# Substitutions in a nanobody modelled against a Chloroflexota response regulator

The target was a response regulator transcription factor from a Chloroflexota bacterium, possibly a single domain of it.

Target sequence: MAPLKALVVDDSAPMREAMKEAMRSIRECLVVGEGGDGLEALELARQLRPDLVIMDINMPRMGGLEATRRLKVELPDTQVVLVSTSLEPEVREEALRCGGAACLEKGPELWQGLQAVVSQLAQLSPAS

Starting nanobody, numbered sequentially along the chain: QVQLQESGGGLVQAGGSLRLSCAASGTISRFYLLGWYRQAPGKEREFVAAIARNGRTIYADSVKGRFTISRDNAKNTVYLQMNSLKPEDTAVYYCAVINGLGGTPEGALYWGQGTQVTVSS

Predicted starting complex, target first:
């Protein structure tokens, strides 16, 4: 089975590095790029055609919710997992309404949550 | 853009059967599910069943064993076979394209117009 191609998008460089390192332990995916805001996420997704984008909600210029709305129109085969430091129920509902496959809170359980979501998405997709 | 066209609703006696169909137009992501939600008068829309392109199925507990979802990938059509119908199954049934992990109305990306199913005692 080929791994899911993933982008990591967060305006925090230390967070992007931590996400990339954590994602290396997830056998079902491979990080193929990274970005610092929603505009970069869109540009990279158009170029790389990833299966998955892990995307922070709060970013300068264009945040994750707006980026997700546009991605789902332009690249419906790309799934988005939104992440946030604080996840109010209303934000989680909006993230899903925008087309996010999941919405996870940044915190001690984030990595377990990412592994679970990636495994579930991989089970829905035939090998590419 | 995906358009959904439902058919097969109607009136049926309790214990009876009914088969819903939903034809989808357009390209559907390999991660998306096709499925059904329902809404009874005065209640919130609730999940019924969904099926992935690879055949994986998900059912709400209230319909397990009585309803069977299937799809014809060549016709881009999803079916809901409803057996052993009960009056509490009375609702408008909506076909939906569902984001991969979604089981809530917030996870549905596209909706059909709905088809009425009425189960009489």
């Amino acid at each position: 089975m080929a791994p899911l191609k993933a982008l990591v998008v967060d305006d925090s460089a230390p967070m992007r590095e931590a996400m990339k390192e954590a994602m290396r332990s997830i056998r079902e995916c491979l990080v193929v790029g990274e970005g610092g805001d929603g505009l970069e996420a869109l540009e990279l997704a158009r170029q790389l055609r990833p299966d998955l984008v892990i995307m922070d909600i709060n970013m300068p210029r264009m945040g994750g919710l707006e980026a997700t709305r546009r991605l789902k129109v332009e690249l419906p085969d790309t799934q988005v997992v939104l992440v946030s430091t604080s996840l109010e129920p209303e934000v989680r509902e909006e993230a899903l309404r925008c087309g996010g496959a999941a919405c996870l809170e940044k915190g001690p359980e984030l990595w377990q949550g990412l592994q679970a979501v990636v495994s579930q998405l991989a089970q829905l997709s035939p090998a590419s | 853009q995906v358009q959904l066209q439902e058919s097969g609703g109607g009136l049926v006696q309790a214990g009876g059967s009914l088969r819903l169909s939903c034809a989808a137009s357009g390209t559907i992501s390999r991660f998306y599910l096709l499925g059904w939600y329902r809404q009874a008068p005065g209640k919130e829309r609730e999940f019924v069943a969904a099926i992935a392109r690879n055949g994986r199925t998900i059912y709400a507990d209230s319909v397990k064993g009585r309803f069977t979802i299937s799809r014809d990938n060549a016709k881009n059509t999803v079916y809901l076979q409803m057996n052993s119908l009960k009056p509490e199954d009375t609702a408008v049934y909506y076909c939906a394209v569902i984001n991969g992990l979604g089981g809530t109305p917030e996870g549905a990306l596209y909706w059909g117009q709905g088809t009425q199913v009425t189960v009489s005692s």

All structures and changes in binding were predicted, not measured.

Design 1. Phe31Tyr/Gly100Pro/Gly102Leu was applied to the starting nanobody, the first template. Phe31 in CDR1 packed against target Leu4, Asp51, Gln79, Leu121 and Ser125. In CDR3, Gly100 grazed target Gln79 and Leu124, and Gly102 had no steady contact. According to the prediction, the substitutions made the binder worse at holding the target. No reliable pose emerged to explain the loss.

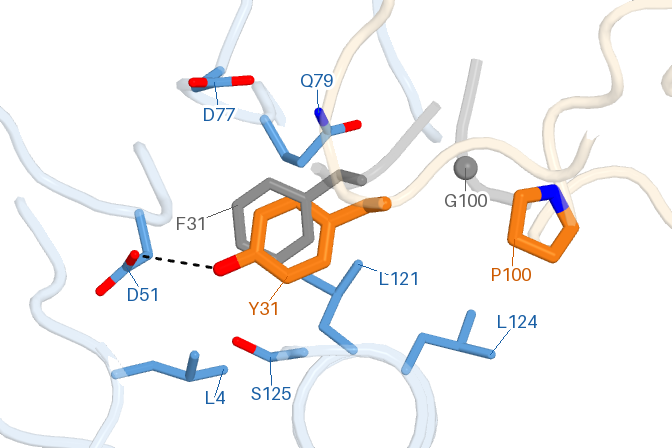
Phe31Tyr and Gly100Pro with target Asp51, Gln79 and Leu124, with old side chains in gray, new ones in orange and target residues in blue. Only one of the repeated predictions is pictured each time, with dashes for its possible hydrogen bonds; some don't hold up in repeat predictions, and the text doesn't count them.

Design 2. Phe31Met/Asn54Tyr/Arg56Ser altered the same phenylalanine and two CDR2 residues. Asn54 hydrogen-bonded to the backbone of target Gln123, and Arg56 lightly touched target Gln123 and Leu124. Applied to the template, the set strongly disfavored predicted binding. Its placement was uncertain, but losing the ring at 31 or the amide at 54 may have contributed.

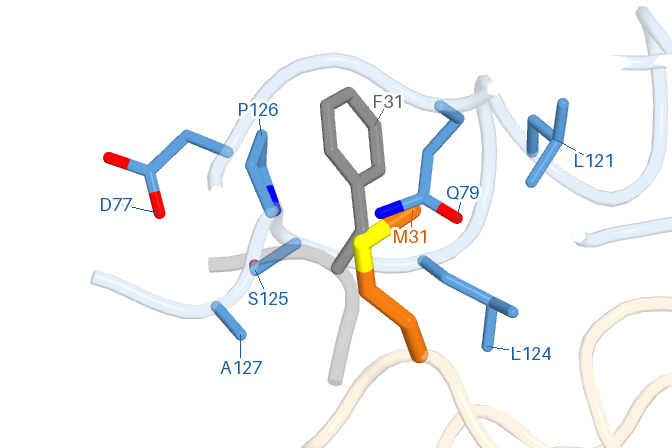
Phe31Met with target Gln79, Leu121, Leu124 and Ser125.

Design 3. In Ser29Arg/Gly100Leu/Leu101Arg, the original CDR1 serine hydrogen-bonded to target Asp77 and the Pro76 backbone. Beside the marginal Gly100, CDR3 Leu101 packed against target Ala101, Val117, Gln120 and Leu121. With these changes, the binder was predicted to bind much more loosely. The complex was not reliably modelled, although a charge would plausibly suit the largely nonpolar site of Leu101 poorly.

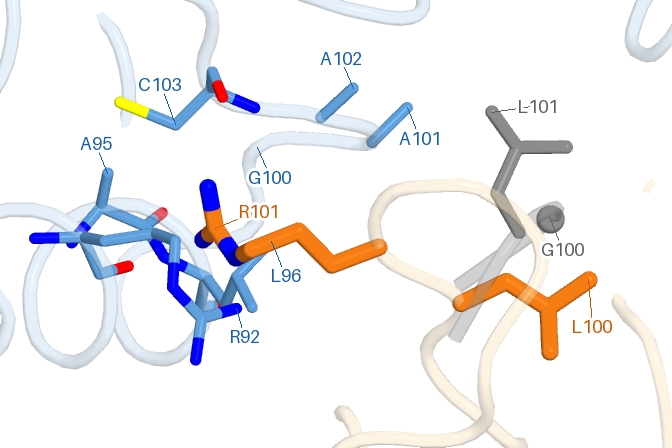
Leu101Arg and Gly100Leu overlaid on the template pose, with target Arg92, Leu96 and Ala101.

Design 4. Ser29Arg/Phe31Trp/Arg56Met replaced the serine bonded to the target's Pro76–Asp77 loop, the ring against target Leu121 and the peripheral CDR2 arginine. The mutant was expected to bind less avidly than the template. No dependable pose was found; the two larger CDR1 side chains may have crowded the interface.

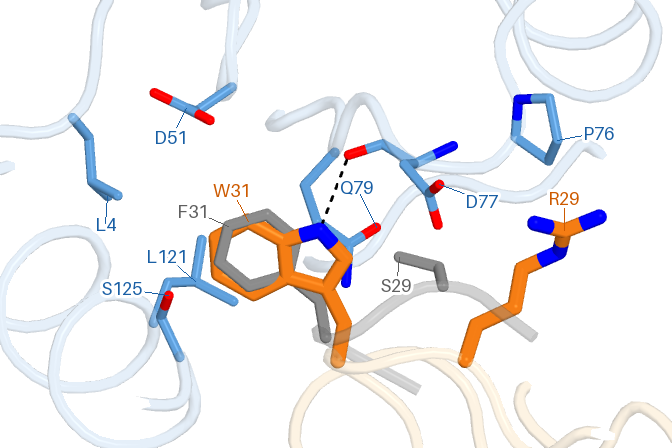
Phe31Trp and Ser29Arg with target Asp51, Pro76, Asp77 and Gln79.

Design 5. Ser29Tyr/Leu33Tyr/Arg56Asn changed the same serine and arginine, along with CDR1 Leu33, which only brushed target Leu124. Per the model, the set probably lowered affinity. The new contacts were unresolved, but the result again suggested that a bulky residue could not reproduce the close hydrogen bonds of Ser29.

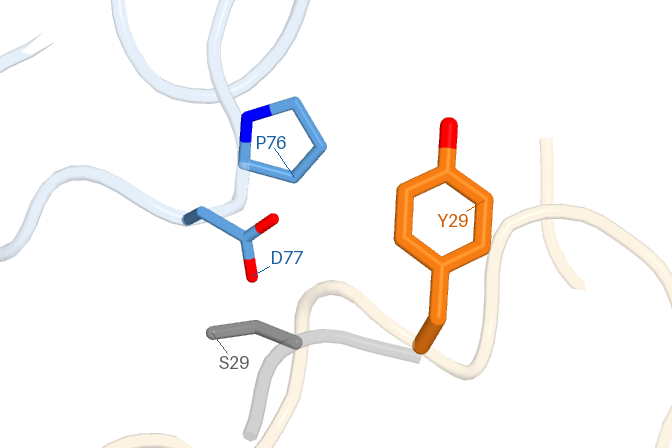
Ser29Tyr overlaid on the template pose, with target Pro76 and Asp77.

Design 6. Tyr32Trp/Leu33Asp/Leu109Val involved CDR1 Tyr32, which hydrogen-bonded to target Lys72 and the Pro76 backbone and packed against Lys72 and Gln79. Leu33 and CDR3 Leu109 lightly touched target Leu124 and Gly99, respectively. Predicted affinity fell sharply. The binder could not be placed with confidence, though a carboxylate beside the nonpolar target Leu124 was one possible cause.

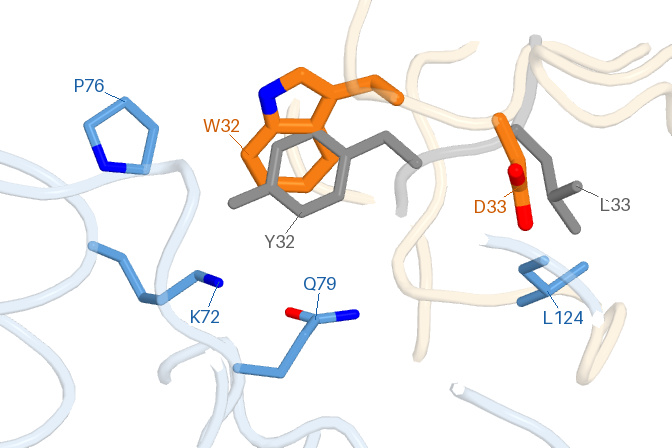
Tyr32Trp and Leu33Asp overlaid on the template pose, with target Lys72, Gln79 and Leu124.

Design 7. Phe31Tyr/Arg53Tyr/Pro105Arg changed the ring lying against target Asp51 and Leu121, plus CDR2 Arg53 and CDR3 Pro105, neither of which made steady contact. According to the prediction, the binder became far better at holding the target, and this design became the template. Tyr31 hydrogen-bonded to target Asp51 and packed against Asp77, Gln79, Leu121, Leu124, Ser125 and Pro126. Tyr53 also packed on target Pro126, while Arg105 found no steady partner.

Binder Arg30 moved its salt bridge from target Asp51 to Asp77. Target Gln79 gained a hydrogen bond from Ser29 and lost one from Asn99, and Tyr32 stopped packing on target Lys72. Pairing a hydroxyl with a carboxylate and a ring with a proline probably helped, but Phe31Tyr had also been in design 1 and could not be credited alone.

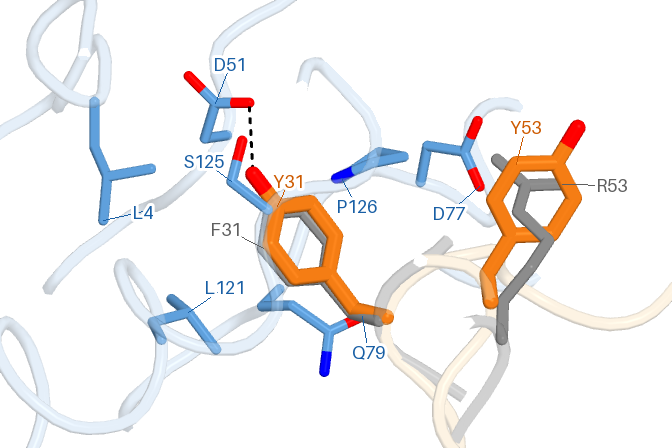
Phe31Tyr and Arg53Tyr with target Asp51, Gln79, Leu121 and Pro126.

Design 8. Ser29Pro/Arg30Asn/Leu33Phe lay wholly in CDR1. Ser29 bonded to target Gln79 and the Pro76 backbone, Arg30 paired with target Asp77 and packed on Pro126, and Leu33 grazed target Leu124. Applied to the template, the set strongly disfavored computed binding. No pose was secure, but proline lacks the serine hydroxyl and asparagine cannot form a salt bridge, which may explain the loss.

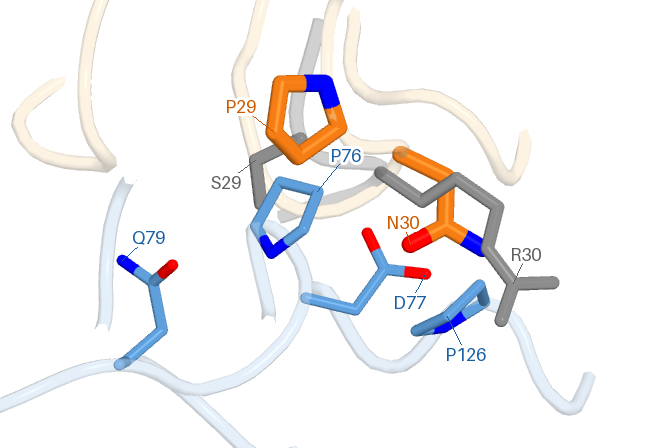
Arg30Asn and Ser29Pro overlaid on the template pose, with target Pro76, Asp77, Gln79 and Pro126.

Design 9. In Thr27Ser/Tyr32Phe/Asn99Met, CDR1 Thr27 had packed on target Pro76, Tyr32 had bonded to target Lys72, and CDR3 Asn99 had bonded to the backbone of target Ala101. With these changes, the binder was predicted to bind much more loosely. Its position was uncertain; removal of the Asn99 amide was one plausible, unisolated cause.

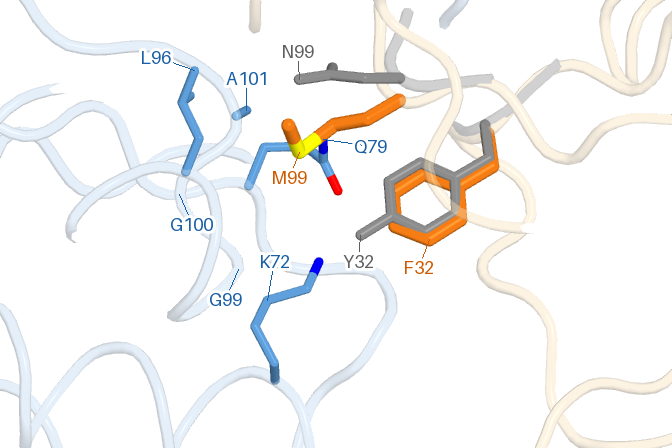
Asn99Met and Tyr32Phe overlaid on the template pose, with target Lys72, Gln79 and Ala101.

Design 10. Leu33Phe/Tyr53Phe/Leu101Phe placed phenylalanine at three sites. Leu33 had brushed target Leu124, Tyr53 had rested on target Pro126, and Leu101 had packed against target Ala101, Gln120 and Leu121. The mutant was expected to bind far less avidly than the template. No credible pose resulted, but since all three residues were hydrophobic, shape or the lost hydroxyl may have mattered.

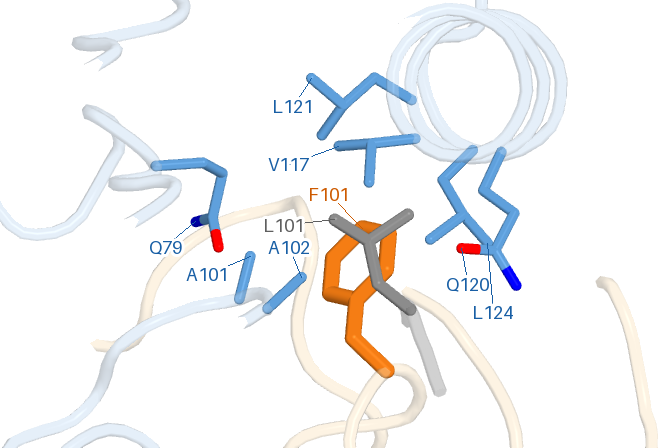
Leu101Phe with target Ala101, Val117, Gln120 and Leu121.

Design 11. Tyr31Phe/Tyr32Asn/Tyr53Ser replaced the tyrosines that bonded to target Asp51, bonded to target Lys72 and packed on target Pro126, respectively. Per the model, the set probably lowered affinity greatly. The new contacts were undefined, but the loss was consistent with removing both features introduced at 31 and 53 in design 7.

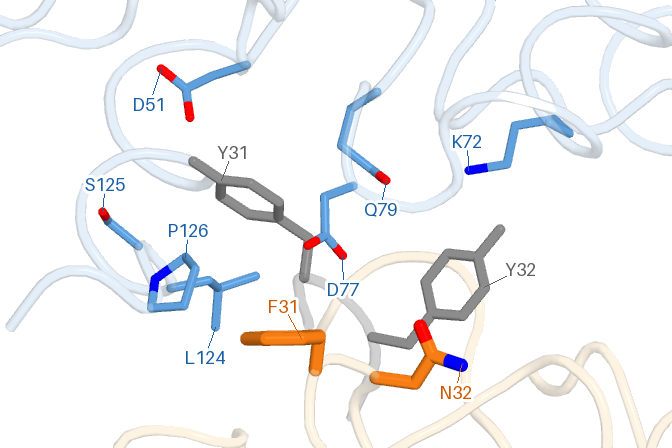
Tyr31Phe and Tyr32Asn overlaid on the template pose, with target Asp51, Lys72 and Gln79.

Design 12. Ile58Asn/Gly100Pro/Gly102Leu changed CDR2 Ile58, which had no steady contact, and the CDR3 glycines that grazed target Leu124 and Gln120, respectively. Predicted affinity rose, and the design became the template. Pro100 packed on target Leu124 and Leu102 on target Leu96, both helical residues. Asn58 made no steady contact, and Tyr31 stopped packing on target Asp77. Added nonpolar contact probably helped. The same CDR3 pair had accompanied a loss in design 1, so any benefit appeared to depend on the residues at 53, 58 or 105.

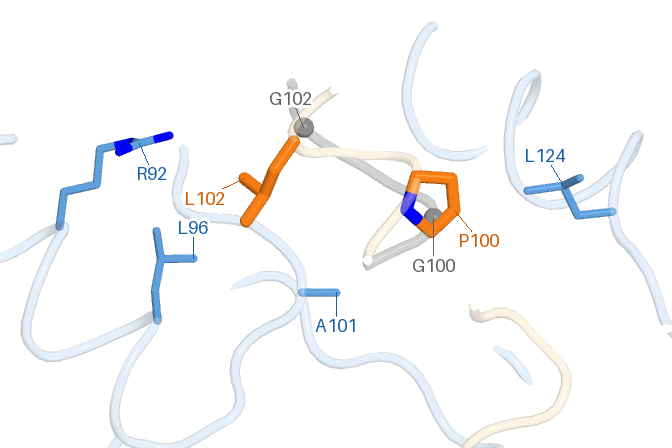
Gly100Pro and Gly102Leu with target Arg92, Leu96, Ala101 and Leu124.

Design 13. In Ile28Leu/Tyr32Trp/Pro100Phe, CDR1 Ile28 had lightly touched target Asp77, Tyr32 by now only grazed target Gln79 and Gly99, and Pro100 had packed on target Leu124. According to the prediction, the binder became better at holding the target, and the design was adopted as the template. Leu28 brushed target Pro76 and Asp77, Trp32 brushed Gln79, and Phe100 brushed Gln120, while Tyr31 regained its packing on target Asp77. These modest changes did not clearly explain the gain.

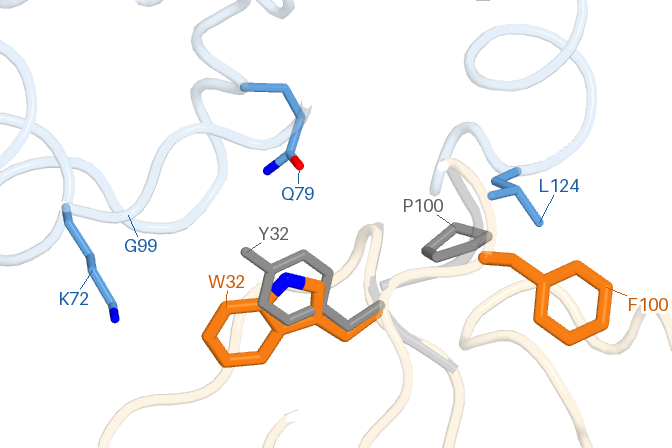
Pro100Phe and Tyr32Trp with target Lys72, Gln79, Gly99 and Leu124.

Design 14. Leu28Ile/Tyr31Phe/Tyr53Arg restored three starting residues. Leu28 had been marginal, Tyr31 had bonded to target Asp51, and Tyr53 had packed on target Pro126. Applied to the template, the set strongly disfavored predicted binding. Ile28 grazed target Asp77, and Arg53 made no steady contact. Phe31 touched target Leu4 but lost the hydrogen bond and the packing on Asp77, Leu124 and Pro126. Binder Arg30 regained its salt bridge to target Asp51, which apparently did not compensate for the two tyrosines.

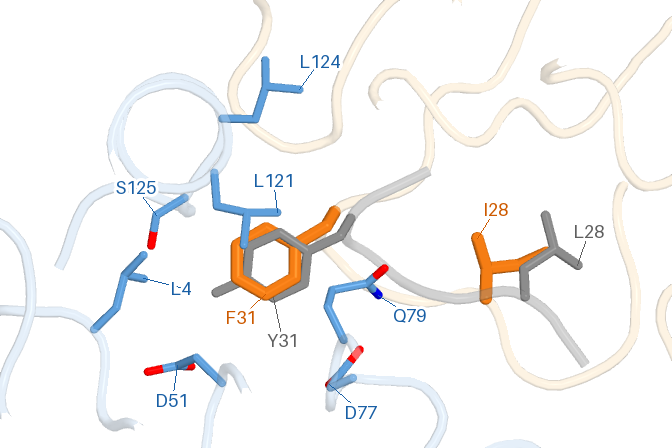
Tyr31Phe and Leu28Ile with target Leu4, Asp51, Asp77 and Gln79.

Design 15. Tyr31Trp/Trp32Phe/Asn54His altered the tyrosine bonded to target Asp51 and the tryptophan grazing target Gln79. Asn54 had bonded to the backbone of target Gln123 and Ser125 and packed on Leu124. With these changes, the binder was predicted to bind much more loosely. No reliable pose was obtained, but the larger rings at 31 and 54 may have failed to match the original hydrogen-bond geometry.

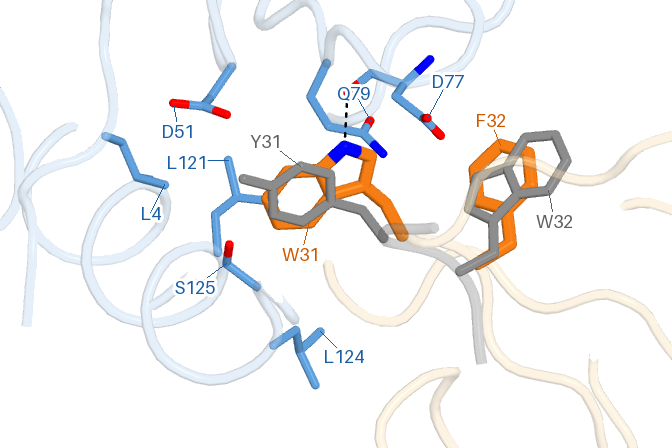
Tyr31Trp and Trp32Phe with target Asp51, Gln79, Leu121 and Leu124.

Design 16. Tyr31Phe/Tyr53Arg/Leu101Tyr replaced the tyrosines at target Asp51 and Pro126 and the leucine against target Ala101, Gln120 and Leu121. The mutant was expected to bind far less avidly than the template. Its pose was unresolved. Because design 14 shared the first two substitutions and also fared badly, the cost of Tyr101 could not be separated.

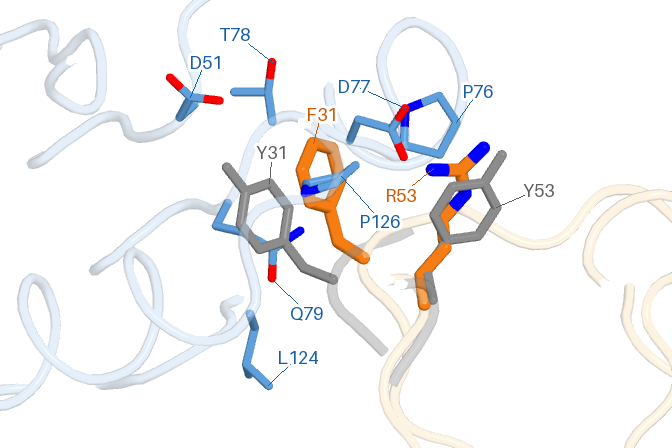
Tyr31Phe and Tyr53Arg overlaid on the template pose, with target Asp51, Gln79 and Pro126.

Design 17. Tyr31Phe/Tyr53Arg/Asn54Val changed the same tyrosines and the asparagine bonded to the backbone of target Gln123 and Ser125. Per the model, the set probably lowered affinity greatly. Phe31 packed only on target Gln79, Leu121 and Ser125, Arg53 had no steady partner, and Val54 packed on target Pro126 without hydrogen bonding. Binder Arg30 regained the bridge to target Asp51 but stopped packing on Asp77, and Ser29 lost its bond to target Pro76. Weakened polar anchoring in both loops was the likely cause.

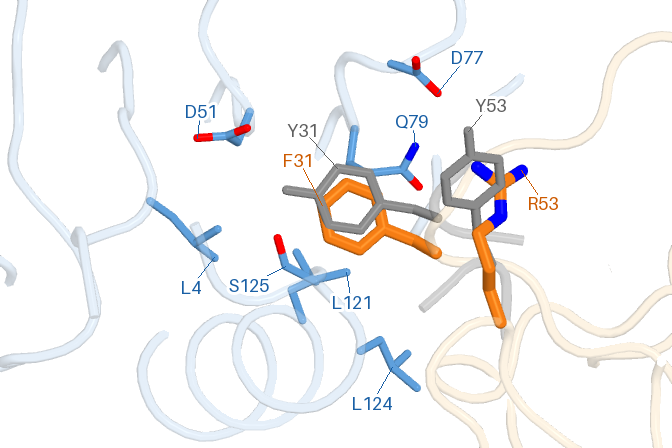
Tyr31Phe and Tyr53Arg with target Asp51, Gln79, Leu121 and Ser125.

Design 18. Tyr31Phe/Leu102Trp/Arg105Pro replaced the tyrosine bonded to target Asp51, the leucine on target Leu96 and an arginine without steady contact. Predicted affinity fell sharply. Phe31 kept the tyrosine's packing and added target Leu4, but lacked the hydrogen bond. Neither Trp102 nor Pro105 made steady contact. Binder Ser29 and Trp32 gained contacts with the target's Pro76–Asp77 loop, whereas Asn54 lost those with target Leu124 and Ser125, and Arg56 lost its packing on target Gln123. The missing hydroxyl and the loss of Leu96 packing may both have contributed.

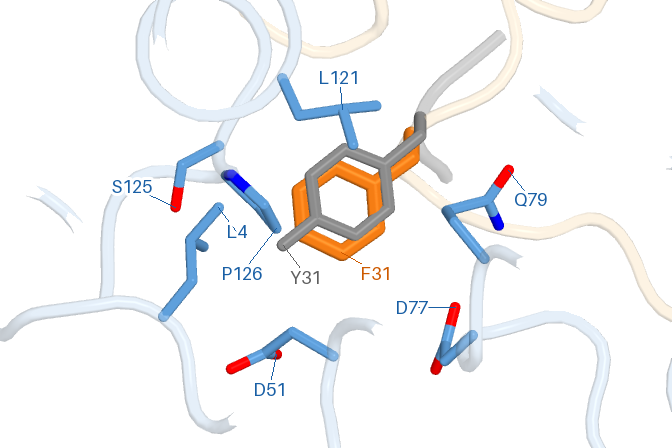
Tyr31Phe with target Leu4, Asp51, Gln79 and Pro126.

Design 13 was the best overall, with a confidently modelled interface and predicted binding far better than the start. It carried Ile28Leu/Phe31Tyr/Tyr32Trp/Arg53Tyr/Ile58Asn/Gly100Phe/Gly102Leu/Pro105Arg.

Final sequence: QVQLQESGGGLVQAGGSLRLSCAASGTLSRYWLLGWYRQAPGKEREFVAAIAYNGRTNYADSVKGRFTISRDNAKNTVYLQMNSLKPEDTAVYYCAVINFLLGTREGALYWGQGTQVTVSS

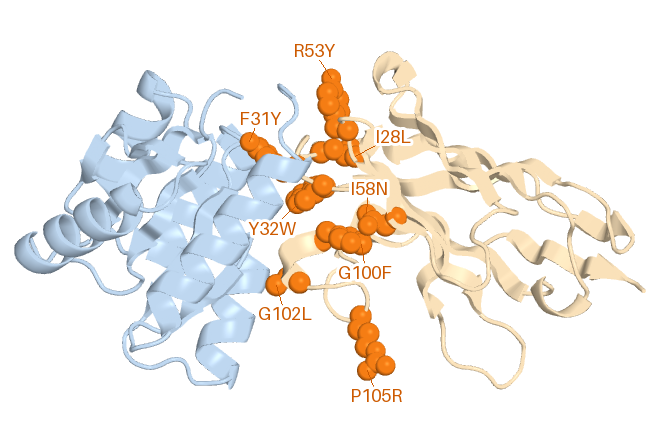
The final complex, with the target in pale blue, the binder in pale orange and side chains differing from the start as orange spheres.

Although no substitution was tested alone, the predictions favored tyrosine at binder position 31, donating a hydrogen bond to target Asp51 while packing from Gln79 to the Leu121–Pro126 segment, together with Tyr53 on target Pro126. They favored small, polar Ser29 for target Pro76 and Gln79, positively charged Arg30 for target Asp77, and asparagines at 54 and 99 for the target backbone at Gln123, Ser125 and Ala101. Leucines at 101 and 102 suited the nonpolar surfaces at target Leu121 and Leu96, and binder Glu106 formed a salt bridge with target Arg92. Positions 28, 32, 58, 100 and 105 ended with little direct contact. The predictions disfavored designs that replaced Tyr31, Tyr53, Arg30 or the asparagines at 54 and 99, put bulk or proline at 29, placed a charge or ring at 33 or 101, or enlarged Leu102 to tryptophan.